The target was late endosomal/lysosomal adaptor and MAPK and MTOR activator 5 from Pezizales, or possibly one domain of it.

Target sequence: MDPSAITRFLDGVMASPSVSGAILINAQDGLCLGATGKAREDDAPQLLVASRKACDQDGVGCVQIRGGKVSLQLGEKVLVGVFKDV

Starting nanobody (VHH), numbered sequentially along the chain: QVQLVESGGGLVQAGGSLRLSCAASGYTFIILTAGWFRQAPGKEREGVAAMLVEYDFKLYADSVKGRFTISRDKGKNTVYLQMDSLKPEDTATYYCAADVRDPGGREQQHWGQGTQVTVSS

Predicted starting complex, target first:
């Protein structure tokens, strides 16, 4: 995956109201593919583990980390976390 | 040179539907990401929907989730936004943006000129 395309995808996610951070994670190995805003690269392991319990059969879930709410969408190959302000 | 051209905008009554198209034309290229953005007068541009093509992964703004669907035609360089259950609040200029890779391996972001969507009560 090209870093420039990942960065631009995450910047697009950040353009949505109330979004304070975004992270893209390889769902197969847990590698952080990119993080922006309040998201950090080292959030990736915790978010991947949490997604296996918090996400429903459609891959949608929500967790709290570092006192913040993170909306999760787990696909076959990637996990996206969206950090939101309340 | 790659060009993105939006079409399918127009005037529609609340509760109605529109399908926006974003046709990518020009030099041979591969679409890596695609997104739809909108901007109403006096407001900041906001993201509506985004797609990672390699992963077939789609993401939506909360305000449109369940009503809008991003898609693309496999084998064509066209990205769509199906907009259902439209509300007056969806009134805006809609822009398509994409990251593409050309045959030389260069990646560039492109934006369309925009198409107007007006939803009347």
């Amino acid at each position: 995956m090209d870093p420039s395309a990942i960065t631009r995808f995450l910047d697009g996610v950040m353009a949505s109201p109330s979004v304070s951070g975004a992270i893209l994670i390889n769902a197969q190995d847990g590698l952080c593919l990119g993080a922006t805003g309040k998201a950090r690269e080292d959030d990736a392991p915790q978010l991947l583990v949490a997604s296996r319990k918090a996400c429903d059969q459609d891959g949608v879930g929500c967790v709290q980390i570092r006192g913040g709410k993170v909306s999760l969408q787990l696909g076959e190959k990637v996990l996206v976390g969206v950090f939101k302000d309340v | 040179q790659v060009q993105l051209v939006e079409s399918g905008g127009g005037l529609v009554q609340a509760g109605g539907s529109l399908r926006l198209s974003c046709a990518a034309s020009g030099y041979t290229f591969i679409i890596l990401t695609a997104g739809w953005f909108r901007q109403a007068p006096g407001k900041e541009r906001e993201g509506v929907a985004a797609m990672l093509v390699e992963y077939d992964f789609k993401l939506y703004a909360d305000s449109v989730k369940g009503r809008f669907t991003i898609s693309r035609d496999k084998g064509k360089n066209t990205v769509y936004l199906q907009m259902d259950s439209l509300k007056p609040e969806d009134t805006a200029t809609y822009y398509c943006a994409a990251d593409v890779r050309d045959p030389g391996g260069r990646e560039q972001q492109h934006w369309g000129q925009g198409t107007q969507v007006t939803v009347s009560s």

All structures and binding outcomes here are predictions from modeled interfaces, not measurements.

## Step 1: R101->Y

The first substitution replaced R101 in the binder's CDR3, which only grazed target D2. Predicted binding was essentially unchanged, and the starting design was retained. The tyrosine made no lasting contact with the target, suggesting that this position contributed little.

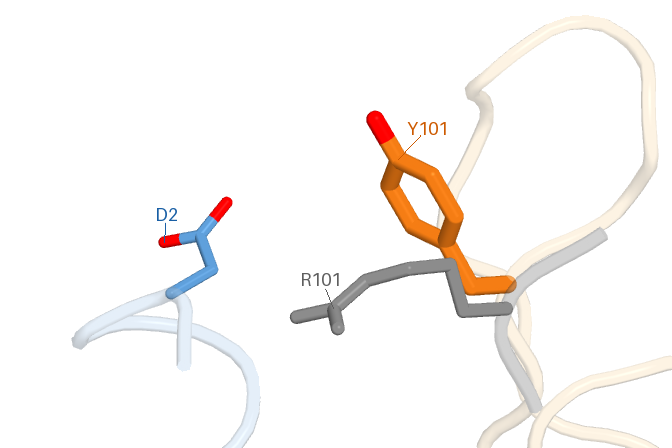
R101->Y near target D2, with the old side chain in gray, the new one in orange and the target in blue. Dashes in these pictures mark polar contacts in a single prediction; the text counts only contacts that most of the models share.

## Step 2: M51->V

Binder M51, in CDR2, had only marginal contact with target F9. The valine variant ranked worse than the starting design and was dropped. It could not be placed reliably on the target. So slight a contact does not explain the loss, although methionine may have helped support the loop.

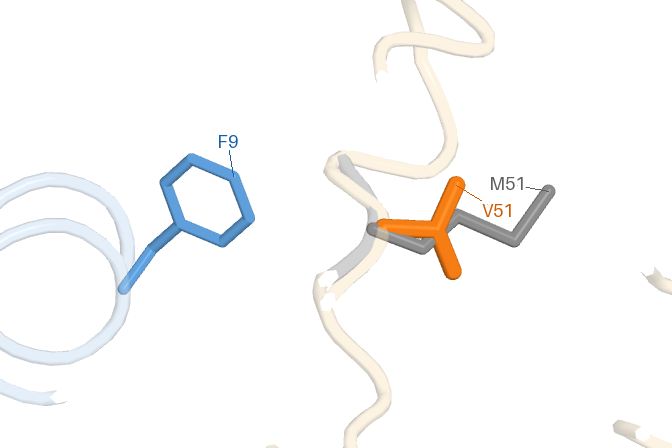
M51->V beside target F9.

## Step 3: L52->G + Y55->S

Two CDR2 residues changed together: L52, which lay against target F9 and L24, and Y55, which touched target M1, K77 and V78. Predicted affinity was far lower than for the starting design, and neither substitution was kept. No dependable binding geometry emerged. Shrinking both side chains probably removed nonpolar contact, but their separate effects were not resolved.

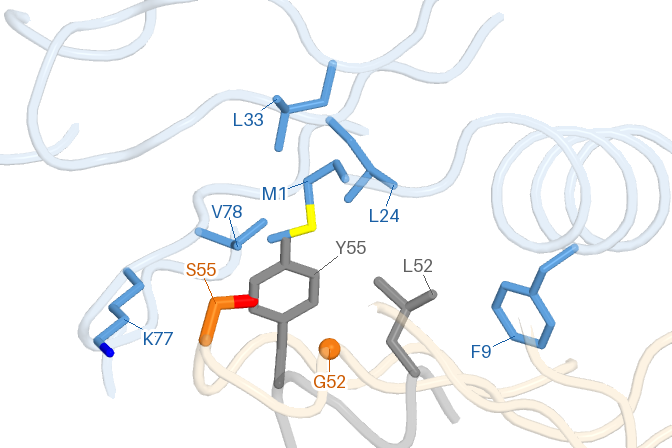
L52->G + Y55->S with target M1, F9, L24, L33, K77 and V78.

## Step 4: L52->P

Binder L52, in contact with target F9 and L24, was next changed alone, to proline. The variant came out behind the starting design in the prediction and was set aside. Its placement was uncertain. Proline restricts the backbone and lacks an amide hydrogen, so it may have distorted CDR2.

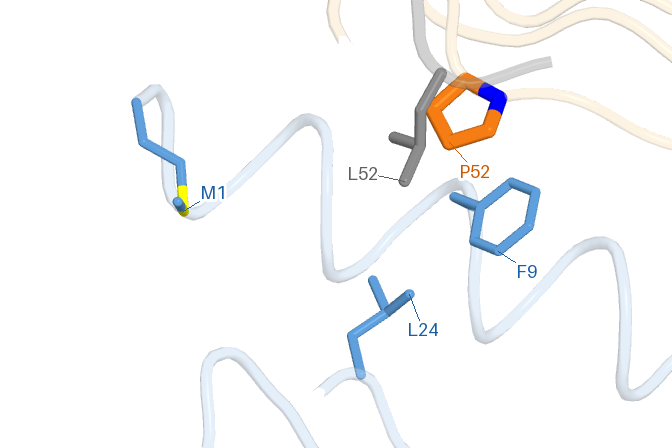
L52->P with target M1, F9 and L24.

## Step 5: L52->F

Phenylalanine replaced the same binder leucine next to target F9 and L24. The predicted effect relative to the starting design was negative, so leucine stayed. The modeled complex was too uncertain to assign contacts. Since both residues are hydrophobic, the site probably distinguished them by size or shape.

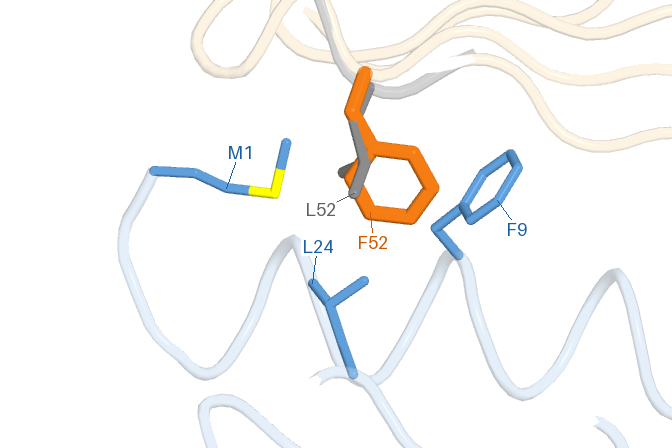
L52->F with target M1, F9 and L24.

## Step 6: Y55->R

Binder Y55, which rested against target M1, K77 and V78, became arginine. This variant was predicted to bind worse than the starting design and was discarded. It had no well-defined position on the target. A positive charge plausibly suited neither the nonpolar side chains there nor the nearby lysine.

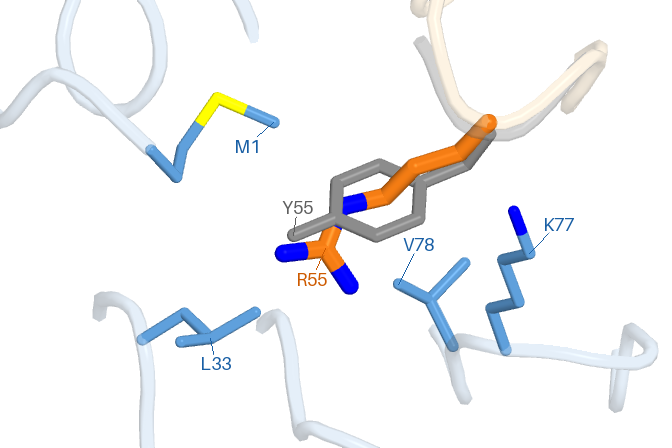
Y55->R, overlaid on the earlier design's pose, with target M1, L33, K77 and V78.

## Step 7: Y55->D + Q109->L

Aspartate replaced binder Y55 beside target M1, K77 and V78, while leucine replaced CDR3 residue Q109, which touched target R8. The pair ranked worse than the starting design and was not retained. New contacts could not be read with confidence. A short, charged side chain may have been a poor substitute for the ring, although the leucine could also have contributed.

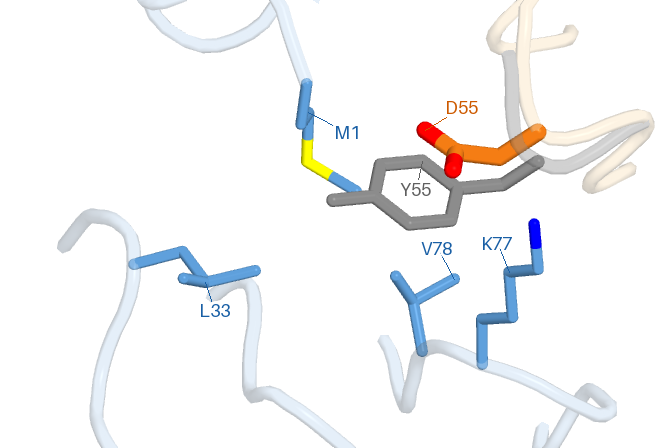
Y55->D with target M1, L33, K77 and V78.

## Step 8: Y55->F + Q109->Y

The same binder positions changed again, with phenylalanine for Y55 (against target M1, K77 and V78) and tyrosine for Q109 (against target R8). Predicted affinity was higher than for the starting design, making this the best design so far.

Binder F55 contacted target L33, K77 and V78, and Y109 lay against target R8. Binder T33 also gained a contact with target M1. Losing the hydroxyl may have suited the nonpolar patch around position 55, and an aromatic ring at 109 offers arginine a broad surface. This step did not separate the two effects.

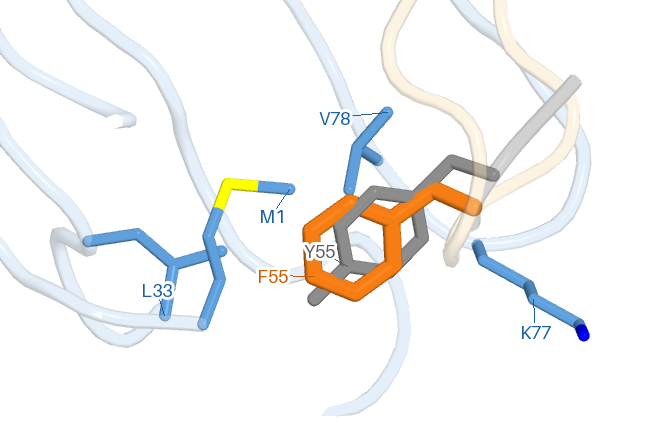
Y55->F with target M1, L33, K77 and V78.

## Step 9: L59->E + D99->M

CDR2 residue L59 touched target V13 and Q73, and CDR3 residue D99 touched target A5 and formed a salt bridge with target R8. With glutamate and methionine in their places, the variant fell far behind the best design so far in the prediction and was dropped. No reliable complex was obtained. A charge beside the target valine, loss of the aspartate's interactions, or both could have been responsible.

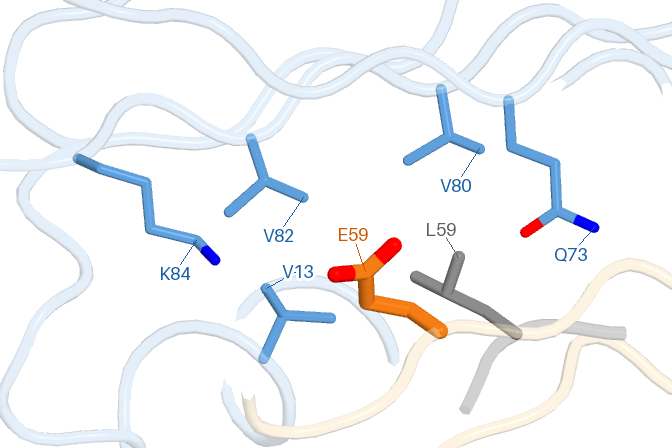
L59->E with target V13, Q73, V80, V82 and K84.

## Step 10: E54->W

Tryptophan replaced CDR2 residue E54, which hydrogen-bonded to the backbone of target M1. Against the best design so far, the predicted effect was strongly negative, and glutamate was kept. The binding geometry became uncertain. The large ring probably could not reproduce the carboxylate's interaction and may have crowded the target's N-terminus.

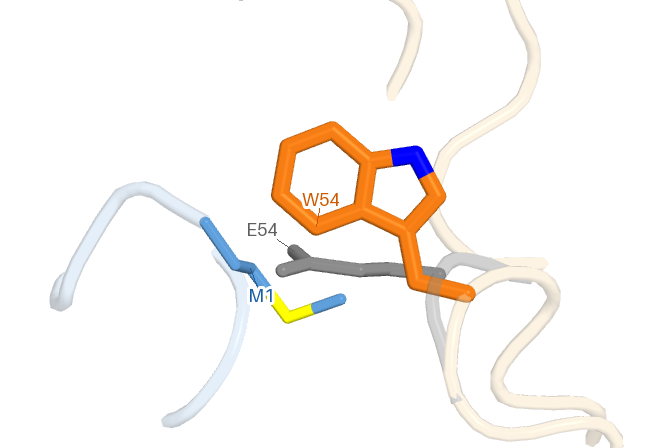
E54->W beside target M1.

## Step 11: T33->P + F57->M

This step changed CDR1 residue T33, which touched target M1, and CDR2 residue F57, which covered target Q73, G75, V78 and V80. The variant ranked far worse than the best design so far and was discarded. It could not be positioned with confidence. Proline may have disturbed the CDR1 backbone, but a cost from the flexible methionine could not be excluded.

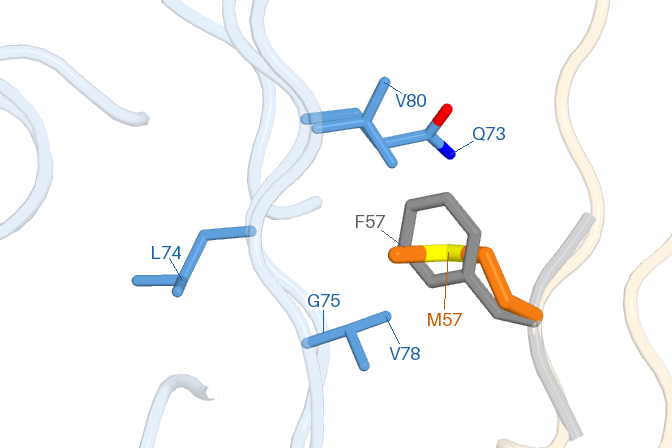
F57->M with target Q73, L74, G75, V78 and V80.

## Step 12: F55->L

Binder F55, in contact with target L33, K77 and V78, became leucine. Predicted affinity was lower than for the best design so far, so phenylalanine remained. Leucine still touched target K77 and V78 but met M1 instead of L33. Elsewhere, binder F37 gained contact with target A15, and binder T33 lost target M1. The larger ring probably filled this patch more fully.

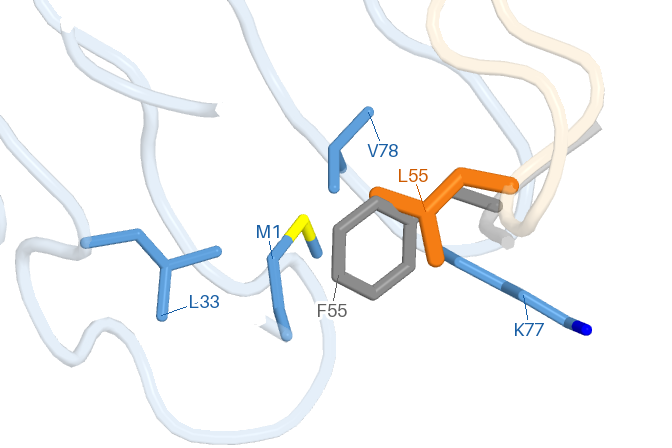
F55->L with target M1, L33, K77 and V78.

## Step 13: L32->W + D99->Y

Aromatic residues replaced CDR1 residue L32, which only brushed target M1, and binder D99, which touched target A5 and paired with target R8. The variant was predicted to bind far worse than the best design so far and was not kept. Its contacts were unresolved. The added bulk may have crowded the target's first helix. Both variants lacking D99 fared poorly, but each carried a second substitution.

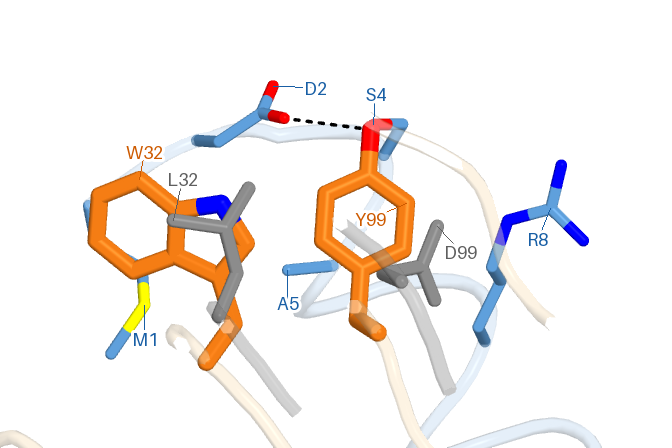
L32->W + D99->Y with target M1, D2, S4, A5 and R8.

## Step 14: L59->Y

Binder L59, next to target V13 and Q73, was changed alone to tyrosine. The variant came out far ahead in the prediction and became the best design so far, carrying F55, Y59 and Y109.

The tyrosine reached target F9, V13, S16 and V82 and hydrogen-bonded to S16. Binder L32, F37 and F57 gained contacts with target A5, A15 and F9, respectively, while binder T33 lost target M1 and binder D99 lost its salt bridge to target R8. The ring likely filled nonpolar space between the target's helix and strand, with a polar partner available for its hydroxyl.

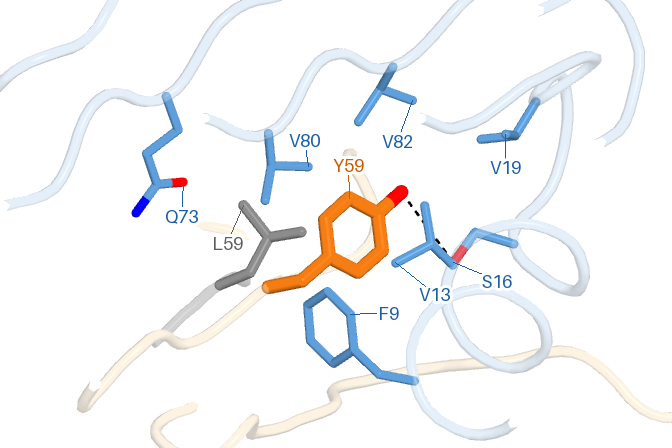
L59->Y with target F9, V13, S16, V19, Q73, V80 and V82.

## Step 15: L32->K

Lysine replaced binder L32, which now touched target A5. The variant ranked about level with the best design so far and was not adopted. The lysine contacted target D2, but binder E54 lost target M1, and binder E107 lost hydrogen bonds to target S4 and the A5 backbone. These gains and losses may have offset each other.

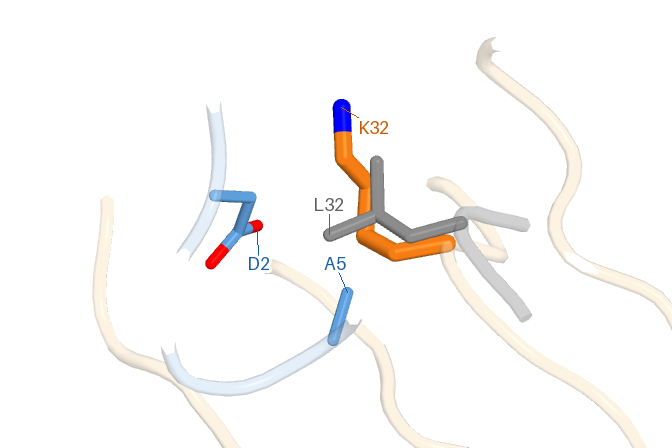
L32->K with target D2 and A5.

## Step 16: L52->S + E54->Y

In CDR2, serine replaced L52, then touching target M1, F9 and L24, and tyrosine replaced E54, which touched target M1. Predicted affinity fell far below that of the best design so far, and both substitutions were dropped.

The serine scarcely reached target F9, and the tyrosine lay against target A5, which binder L32 and T33 no longer touched. Binder F55 shifted from target L33 to I6 and L24, and binder D99 regained its salt bridge. Loss of leucine's nonpolar contacts would fit the earlier results at position 52, although an aromatic residue at 54 had also been unfavorable alone.

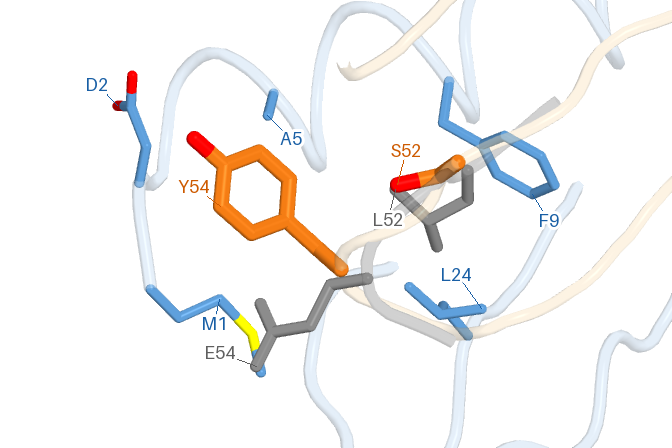
L52->S + E54->Y with target M1, D2, A5, F9 and L24.

## Step 17: Y109->L

Binder Y109, lying against target R8, became leucine. The variant ranked far worse than the best design so far, so tyrosine was retained.

Leucine still touched target R8, and binder D99 again formed a salt bridge with it. However, binder F55 lost target L33, and binder E107 lost its packing against target S4 and its hydrogen bond to the A5 backbone. The tyrosine therefore seemed to offer more than simple contact, perhaps steadying CDR3 along the helix.

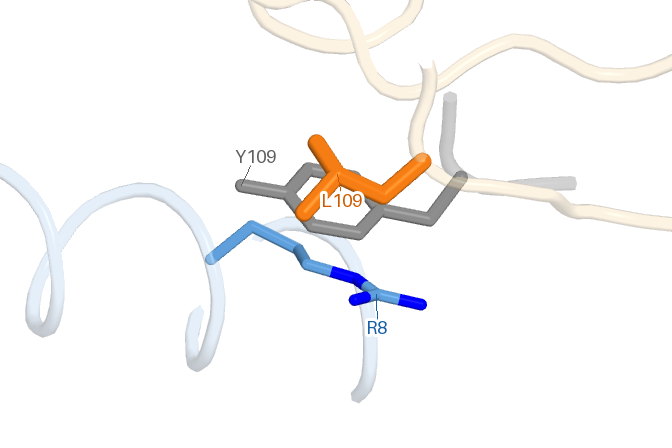
Y109->L beside target R8.

## Step 18: F57->L

Leucine replaced binder F57, which contacted target F9, Q73, V78 and V80. The predicted effect was positive, and the variant became the best design so far.

L57 kept the hydrophobic target partners F9, V78 and V80 but not Q73. Binder L52 lost target L24, binder Y59 no longer packed against target S16, and the backbone hydrogen bond from binder K58 to target Q73 disappeared. These losses do not explain the gain, though a smaller side chain may have fitted more easily beside binder Y59.

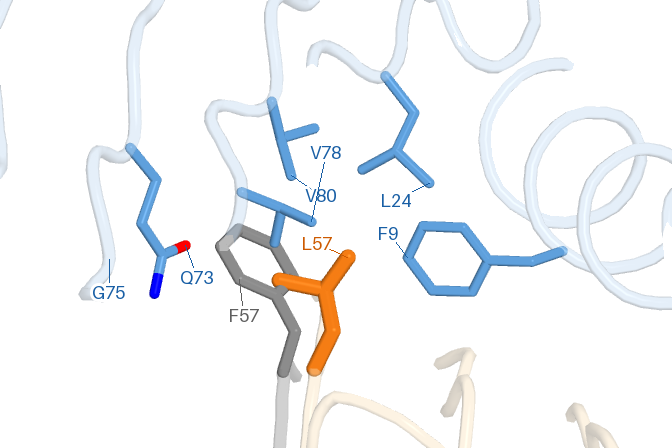
F57->L with target F9, L24, Q73, G75, V78 and V80.

## Step 19: K58->V

CDR2 residue K58, by now without a persistent target contact, became valine. Predicted affinity was about the same as for the best design so far, and lysine stayed. Valine only skimmed target Q73, while binder T33 gained contact with target F9 and a hydrogen bond to the target's A5 backbone. The side chain at 58 probably mattered little to the interface.

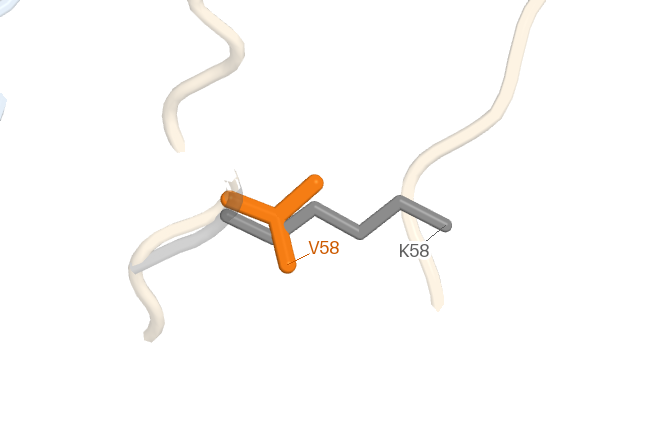
K58->V, with no target residue close enough to be drawn.

## Final design and target preferences

The best design overall came from step 18 and carried Y55->F + F57->L + L59->Y + Q109->Y. It was predicted to bind far better than the starting nanobody, and its interface was modeled with confidence.

Final sequence: QVQLVESGGGLVQAGGSLRLSCAASGYTFIILTAGWFRQAPGKEREGVAAMLVEFDLKYYADSVKGRFTISRDKGKNTVYLQMDSLKPEDTATYYCAADVRDPGGREQYHWGQGTQVTVSS

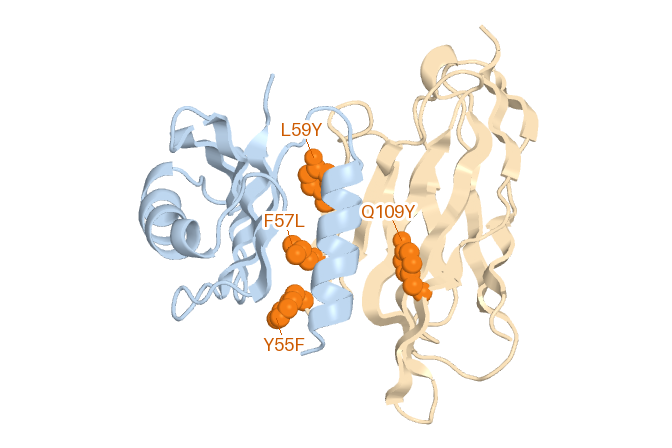
The final complex, with the target in pale blue, the binder in pale orange and side chains that differ from the start as orange spheres.

The predictions favored a binder whose CDR2 covered the nonpolar surface formed by the target's first helix and neighboring strands. The clearest single gain came from tyrosine at binder position 59, against target F9, V13 and V82. Leucine was preferred at 52, beside target A5 and F9, and at 57, against target F9, V78 and V80. Phenylalanine suited position 55, near target M1, L33, K77 and V78. Fit appeared to matter more than bulk, since leucine outranked phenylalanine at 52 and 57 but not at 55.

Around this core, the predictions favored tyrosine at binder position 109 against target R8, glutamate at 54 near target M1 and, less certainly, aspartate at 99. Binder framework residues F37, E46 and G47 met the target between G12 and P17, and binder D62 paired with target K84, but none of these was varied. The substitutions tried alone at binder positions 32, 58 and 101 made little difference.

The predictions argued against valine at binder position 51, proline or phenylalanine at 52, tryptophan at 54, arginine or leucine at 55, and leucine at 109. Very small residues at 52, serine or aspartate at 55, glutamate at 59 and proline at 33 also appeared in disfavored designs, though only alongside other substitutions.